The target is a bacterial metal-binding protein, or possibly one domain of it: MLHRRAVLALGLLALAPRRAWAAAPDIDVYSDPSCGCCGAWVRHLEANGFRVRTHDLAADALAALKRARGITDALASCHTALVGGYVVEGHVPAADIRRLIAENAPARGLTVPGMPGGSPGMEGAPRERFDVLLIDLRGGTRPYATY

The starting design is a minibinder of 66 residues: GRHYYSREAFEEFMREARRALRRFRREGDRYNADFVEFLINLGEEVRDDPKQAEVAMNIWYDEVAQ

Here is the predicted structure of the unmutated complex.
Amino acid sequence: MLHRRAVLALGLLALAPRRAWAAAPDIDVYSDPSCGCCGAWVRHLEANGFRVRTHDLAADALAALKRARGITDALASCHTALVGGYVVEGHVPAADIRRLIAENAPARGLTVPGMPGGSPGMEGAPRERFDVLLIDLRGGTRPYATY
Amino acid sequence: GRHYYSREAFEEFMREARRALRRFRREGDRYNADFVEFLINLGEEVRDDPKQAEVAMNIWYDEVAQ
Repeated sequence: MLHRRAVLALGLLALAPRRAWAAAPDIDVYSDPSCGCCGAWVRHLEANGFRVRTHDLAADALAALKRARGITDALASCHTALVGGYVVEGHVPAADIRRLIAENAPARGLTVPGMPGGSPGMEGAPRERFDVLLIDLRGGTRPYATY
Repeated sequence: GRHYYSREAFEEFMREARRALRRFRREGDRYNADFVEFLINLGEEVRDDPKQAEVAMNIWYDEVAQ
């Protein structure tokens, strides 16, 4: 189908982008078994090309994981994901996760604090505006995307 | 990474994690040291629960060792 070797003279480039495009990054999602909203977020990720593994952690273990990844109470949501060396807290849109990974930005990760209505996995709630925050290497935050 | 529980595999994970913790502390990498310390503490909490011990092992192999 794609003997595009010749097309490439550019061909090295075509092969590399195609393989990268086809590879779905693995993401590990940790939640308390009582968390009702993370399932919808997991489906959002899968629909957008992520391979997702889910893990139950007791509430105190999940809180300890959050602390160990720099997720303060102000930054926290109901579930915590680990992907590509980044922490991703809460209902972060898949596009922002993919962009962060592709950029290989020096950061701890991303958070959408709480559960804003209309965020991925929260579509049944009234729409709210929300920011995706980047958590830098020193634990400070800044807006990464606004919705 | 899929790693299945056995006592030998779990104890190997714990040894590797403790070695990594010492290394991260020596290097001054507090962020990764804190994560490995979390894993060691989780492992100690769950060592007698094979299902949860397997979760701790796989966090280590998925996020730190590989």

The site on the target has a helical part, which includes Ala64, Leu65, Ala68 and Arg69, and strands bearing Asp28, Tyr30, Arg53, His55, Leu82 and Arg108. The binder's second helix faces the helical part with Tyr31, Phe35 and Phe38, while its third helix meets the strands with Ile59, Asp62 and Glu63. Every structure and every effect on binding described here is computed, not measured.

What does methionine do in place of Gln52, in the binder's third helix? Computed binding goes down sharply. Both side chains only graze the target's Asp56 and Leu57, so the contacts do not explain the drop, though glutamine's polar amide may suit this spot better than a nonpolar chain.

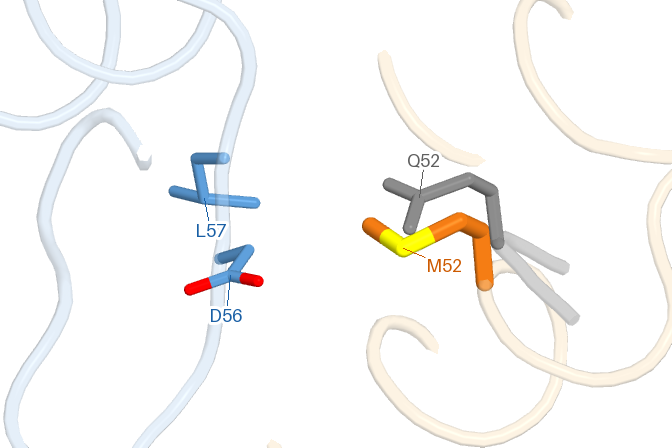
Methionine (orange) in place of binder Gln52 (gray), with the target's Asp56 and Leu57 in blue. Only one of the repeated predictions is pictured each time, with dashes for its possible hydrogen bonds; some don't hold up in repeat predictions, and the text doesn't count them.

How does isoleucine fare in place of Phe38, in the binder's second helix? It is far inferior by the score. The phenylalanine ring lies against the target's Ala64, Leu65 and Ala68, whereas the variant cannot be placed reliably on the target. A shorter, branched side chain may cover this nonpolar patch poorly.

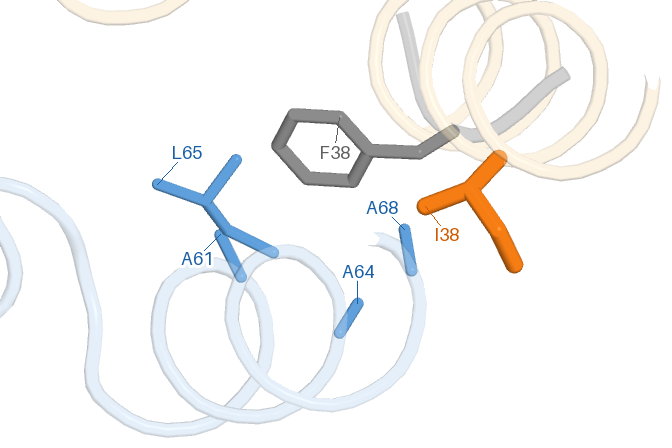
Isoleucine in place of binder Phe38, with target Ala61, Ala64, Leu65 and Ala68.

What follows from aspartate in place of the binder's Tyr31? The substitution is predicted to impair binding severely. Tyrosine hydrogen-bonds to the backbone of the target's Arg69 and rests against both Arg69 and Arg108. Aspartate hardly reaches Arg108 and the binder shifts, which suggests that an opposite charge cannot stand in for the ring's reach.

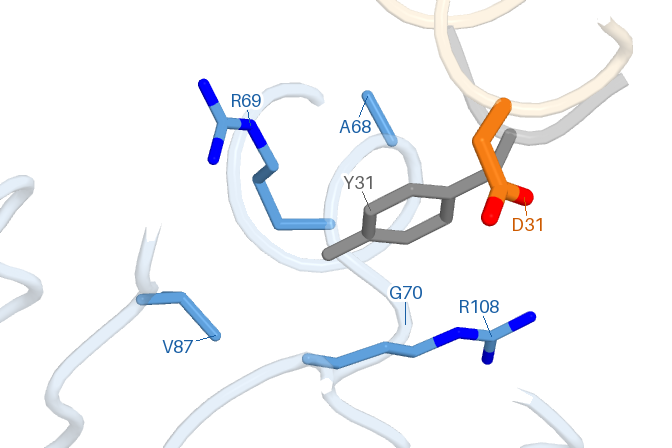
Aspartate in place of binder Tyr31, with target residues including Arg69 and Arg108.

And the longer acid, glutamate, in place of the binder's Tyr31? Computed binding again falls a long way. Where tyrosine engages both target arginines, this variant has no dependable modelled position, so its contacts cannot be described.

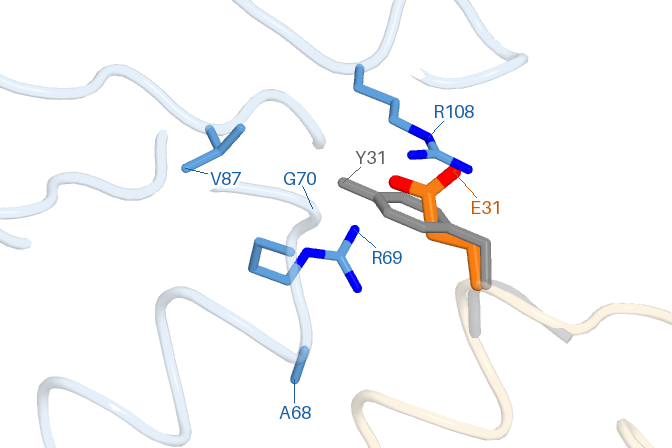
Glutamate in place of binder Tyr31, laid onto the earlier design's pose, with target Arg69 and Arg108.

What happens with tyrosine in place of the binder's Phe38? By the score, the variant is much inferior. The ring still meets the target's Ala64, Leu65 and Ala68, and it adds a hydrogen bond to the backbone of Ala61. One possible reading is that this bond does not repay the cost of taking a hydroxyl out of water.

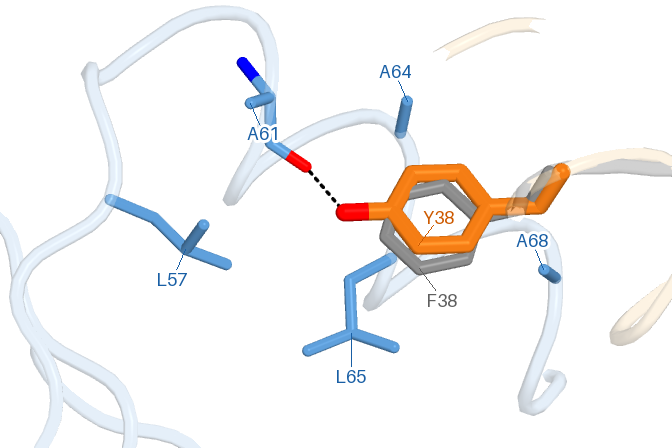
Tyrosine in place of binder Phe38, with target Ala61, Ala64, Leu65 and Ala68.

What if tyrosine in place of the binder's Phe38 comes with alanine in place of its Val55? Computed binding goes far down relative to the starting design. There, Phe38 covers the nonpolar patch and Val55, in the third helix, brushes the target's Leu57; here, no trustworthy arrangement emerges. The smaller residue at position 55 does not rescue the tyrosine.

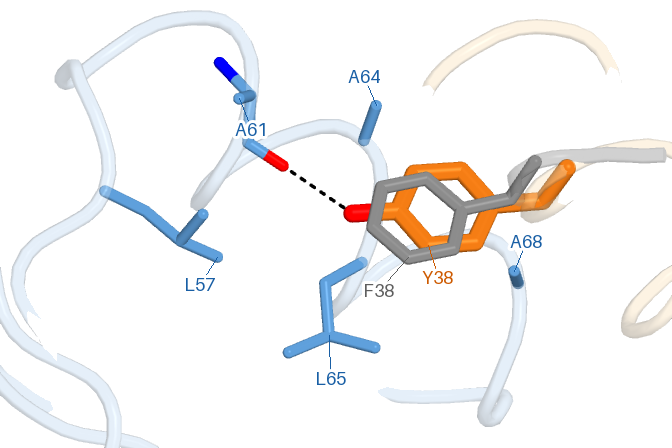
Tyrosine in place of binder Phe38 in the double variant, with target Leu57, Ala64, Leu65 and Ala68.

What is the effect of leucine in place of Phe10, in the binder's first helix? Computed binding goes up, and this becomes the best design so far. Neither residue keeps up any contact with the target, so the interface offers no explanation; an effect on how the binder's own helices fit together is possible. Leu10 is carried forward.

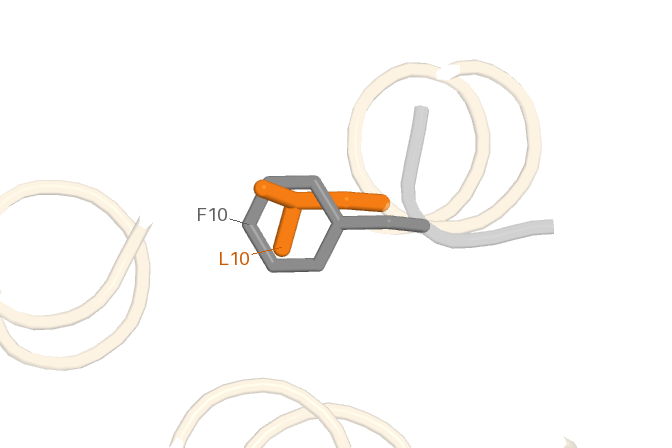
Leucine in place of binder Phe10, with no target residue near enough to draw.

How does the binder respond to glutamine in place of Asn32 together with aspartate in place of Phe35, both in its second helix? The pair is predicted to impair binding greatly. Asn32 only skims the target's Arg69, while Phe35 presses against Leu65 and Arg69, and the variant's placement is uncertain. Trading a packed ring for a small charged group is the likelier cause, but the two substitutions are not tested separately.

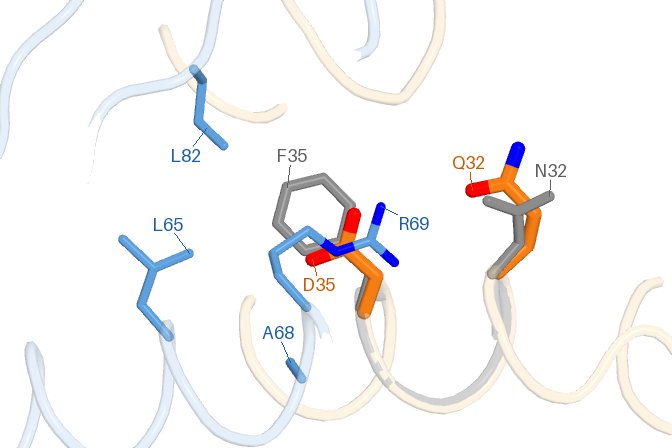
Glutamine and aspartate in place of binder Asn32 and Phe35, laid onto the earlier design's pose, with target Leu65, Ala68, Arg69 and Leu82.

What about isoleucine in place of Val55 with phenylalanine in place of Glu63, both in the binder's third helix? This variant is superior by the score, and both substitutions join the best design so far. Valine lightly touches the target's Tyr30, His55 and Leu57, whereas isoleucine settles against His55. Glu63 contacts the target's Leu82 but lies near the like-charged Asp28, and phenylalanine makes no lasting contact. The binder's Gln66 also gains a hydrogen bond to the backbone of target Gly85. Closer packing, less repulsion and the new bond may each contribute, and neither substitution can be credited alone.

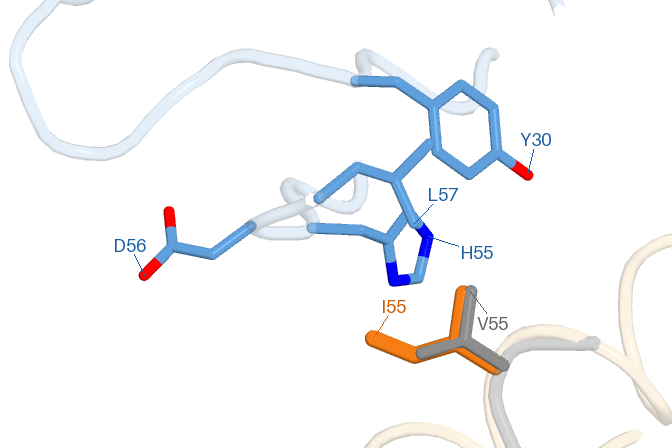
Isoleucine in place of binder Val55, with target Tyr30, His55, Asp56 and Leu57.

What does methionine do in place of Ile59, in the same binder helix? It is predicted to improve binding and is kept in the best design so far. Isoleucine rests on the target's Tyr30, while methionine reaches both Tyr30 and Leu65, probably because its unbranched, flexible chain can span the strand and helical parts of the site. Elsewhere, the binder's Arg2 comes to lie against target Arg53.

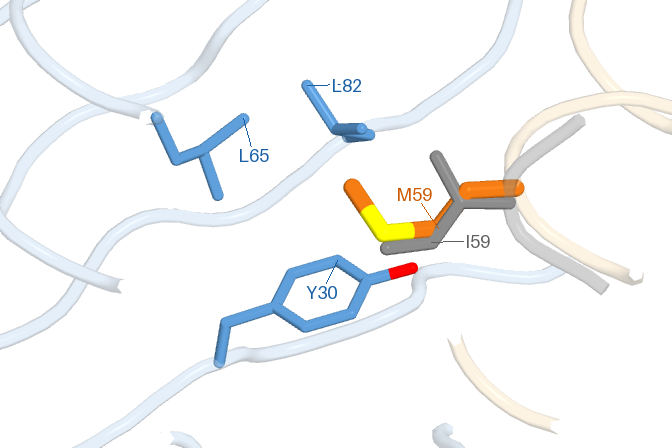
Methionine in place of binder Ile59, with target Tyr30, Leu65 and Leu82.

How does leucine serve in place of the binder's Phe38? Computed binding goes down. Leucine meets the same target residues, Ala64, Leu65 and Ala68, so no lost partner accounts for the result. A broad, flat ring may simply cover them more fully.

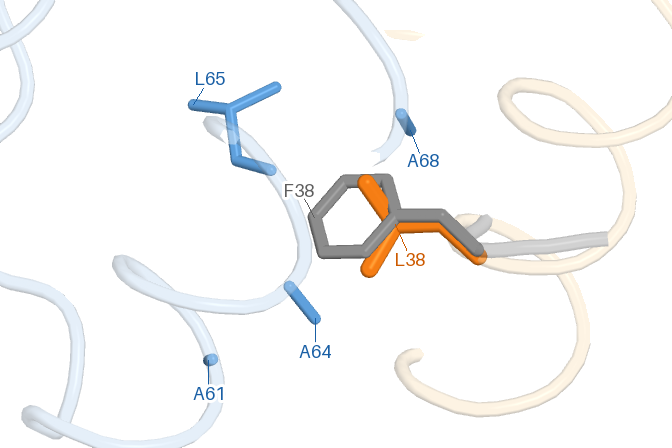
Leucine in place of binder Phe38, with target Ala61, Ala64, Leu65 and Ala68.

What does glutamate in place of Tyr31 do to the binder as it now stands? The variant is inferior by the score. In the best design so far, Tyr31 hydrogen-bonds to the target's Arg69 through its own backbone as well as its side chain, and lies against Arg69 and Arg108. Glutamate retains only the Arg108 contact, and binder Arg2 leaves target Arg53. Losing hold of Arg69 is a plausible cause.

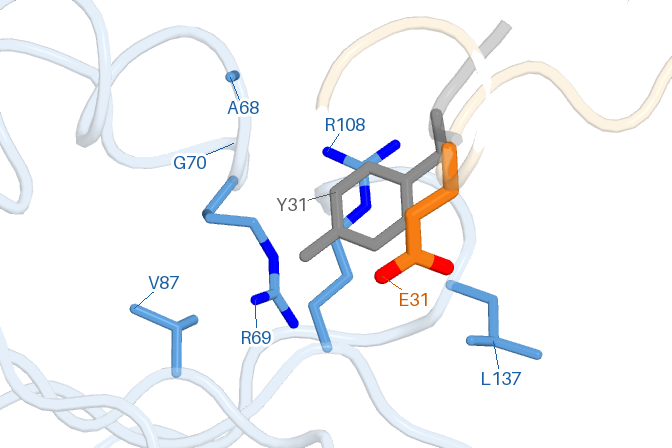
Glutamate in place of binder Tyr31, with target Arg69, Arg108 and Leu137.

And uncharged glutamine in place of the binder's Tyr31? This too is predicted to impair binding. Glutamine keeps contact with the target's Arg108 but gives up the packing and hydrogen bonds at Arg69. Negative charge therefore seems not to be the whole trouble with the acids.

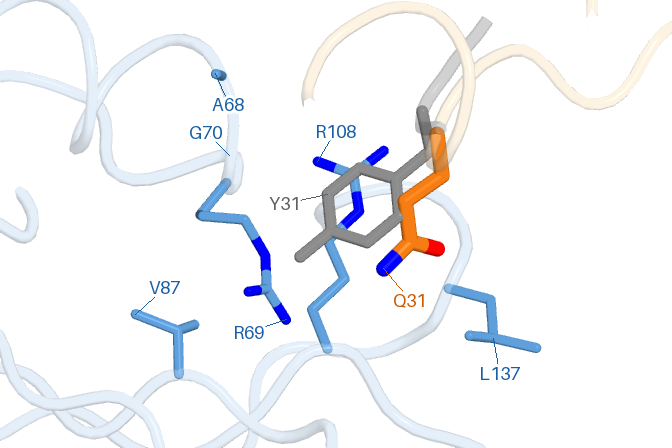
Glutamine in place of binder Tyr31, with target Arg69, Arg108 and Leu137.

What comes of a positive charge, arginine in place of the binder's Tyr31? Computed binding drops. The new side chain reaches the target's Arg108 and Leu137, but it brings like charge close to Arg108 and lacks tyrosine's contacts with Arg69. Binder Met59 also parts from target Leu65. Repulsion may add to the loss at Arg69.

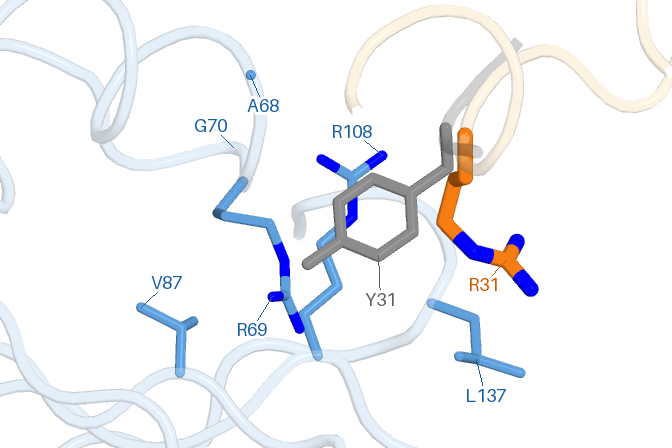
Arginine in place of binder Tyr31, with target Arg69, Arg108 and Leu137.

How does leucine fare in place of Asp34, in the binder's second helix? Computed binding stays about level, and the substitution is not kept. Aspartate sits against the target's Ala68, which leucine only brushes, and binder Met59 loses its contact with target Leu65. Neither change appears decisive here.

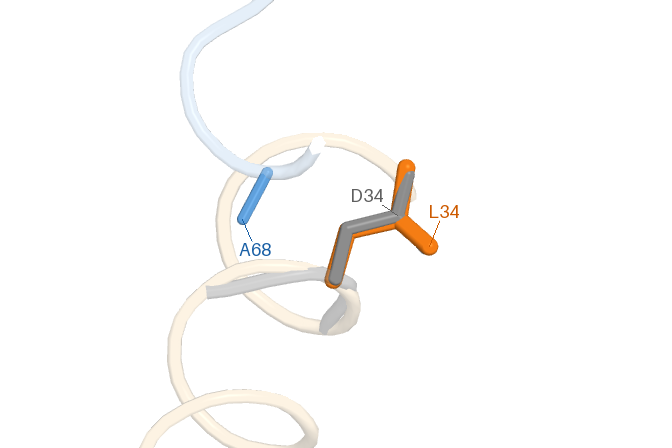
Leucine in place of binder Asp34, with target Ala68.

What results from leucine in place of the binder's Tyr31 combined with glutamate in place of its Asp62? By the score, the pair is inferior. Leucine lies against the target's Arg69 and Arg108 without tyrosine's hydrogen bonds. Glutamate, like aspartate, forms a salt bridge with target Arg53 while sitting near the like-charged Asp28. Binder Met59 exchanges target Leu65 for Leu82, and binder Gln66 picks up target Gly84. The missing hydrogen bonds are a reasonable suspect, though this variant alone cannot assign the loss.

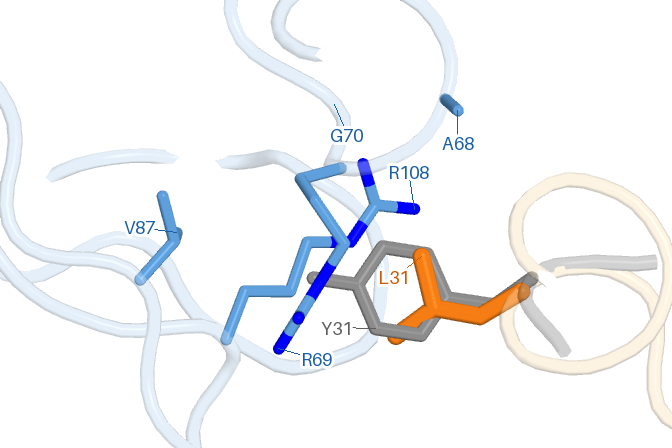
Leucine in place of binder Tyr31 in the double variant, with target Arg69 and Arg108.

How does aspartate in place of the binder's Tyr31 behave when made on the best design so far? Computed binding goes down. This time aspartate forms a salt bridge with the target's Arg108, but it has no contact with Arg69. The ion pair apparently gives less than tyrosine's packing and hydrogen bonds.

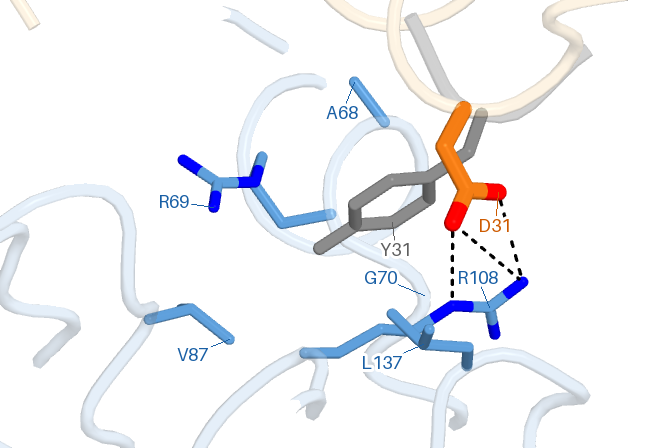
Aspartate in place of binder Tyr31, with target Arg69, Arg108 and Leu137.

What happens with methionine in place of the binder's Phe35? The two designs are about equal by the score, and phenylalanine stays. The ring contacts the target's Leu65, Arg69 and Leu82, and methionine keeps Leu65 and Arg69. This suggests that nonpolar bulk matters more here than aromatic character.

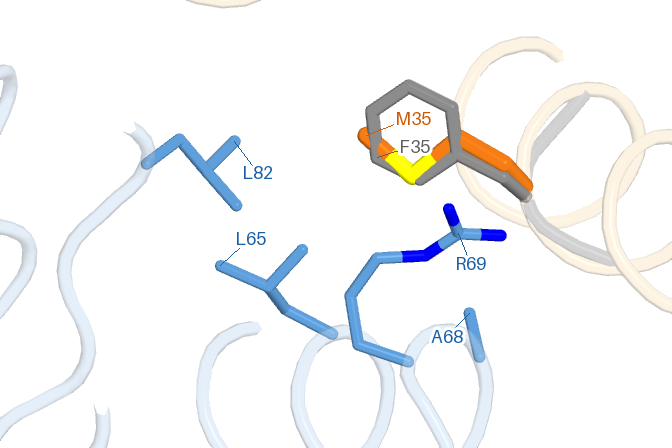
Methionine in place of binder Phe35, with target Leu65, Ala68, Arg69 and Leu82.

What does leucine in place of the binder's Tyr31 do on its own? It is predicted to impair binding. Leucine touches the target's Arg108 but makes none of tyrosine's contacts with Arg69, and binder Arg2 loses target Arg53. This substitution could thus account for the earlier paired result without any effect from Glu62.

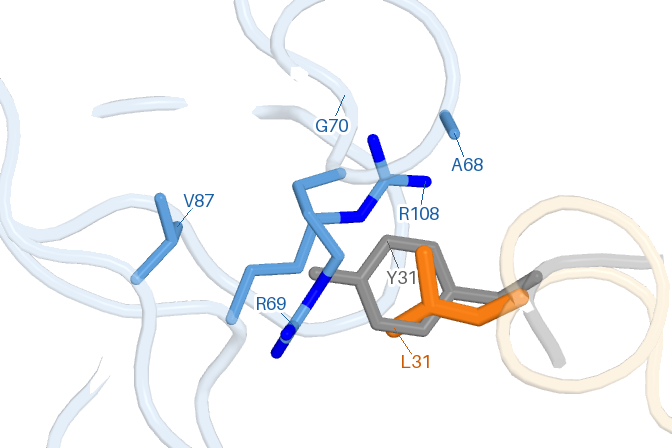
Leucine in place of binder Tyr31, with target Arg69, Val87 and Arg108.

The best design overall carries Leu10, Ile55, Met59 and Phe63, is far superior to the start by the score, and has a confidently predicted interface: GRHYYSREALEEFMREARRALRRFRREGDRYNADFVEFLINLGEEVRDDPKQAEIAMNMWYDFVAQ

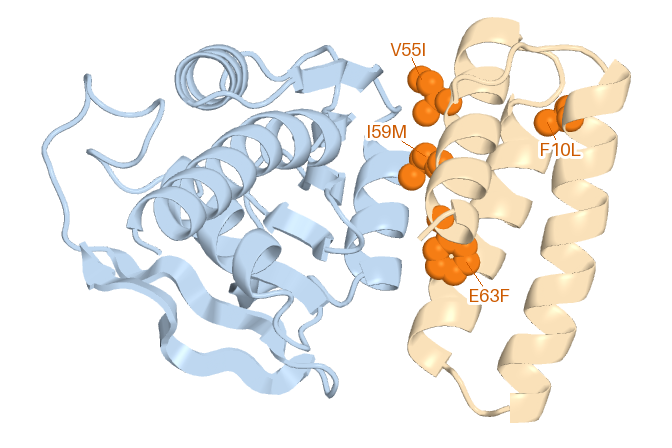
The whole final complex, with the target pale blue, the binder pale orange and the side chains that differ from the start as orange spheres.

On the binder's second helix, the predictions favor tyrosine at position 31, where it hydrogen-bonds to the target's Arg69 and lies against Arg69 and Arg108. They favor phenylalanine at position 38, over target Ala64, Leu65 and Ala68, and a large nonpolar residue at 35, either phenylalanine or methionine. Position 34 accepts aspartate or leucine.

On the third helix, they favor methionine at 59, spanning target Tyr30 and Leu65, and glutamine at 52, which in the final model hydrogen-bonds to the backbone of target Asp56. Isoleucine at 55, against target Tyr30 and His55, and uncharged phenylalanine at 63 are supported only as a pair. The binder's Asp62 supplies a salt bridge to target Arg53, though no variant tests its removal. Away from the interface, leucine is preferred to phenylalanine at binder position 10.

The predictions disfavor acids, glutamine, arginine and leucine at binder position 31; isoleucine, leucine and tyrosine at 38; methionine at 52; and probably aspartate at 35. In these models, a new hydrogen bond or salt bridge does not make up for replacing the binder's Phe38 or Tyr31.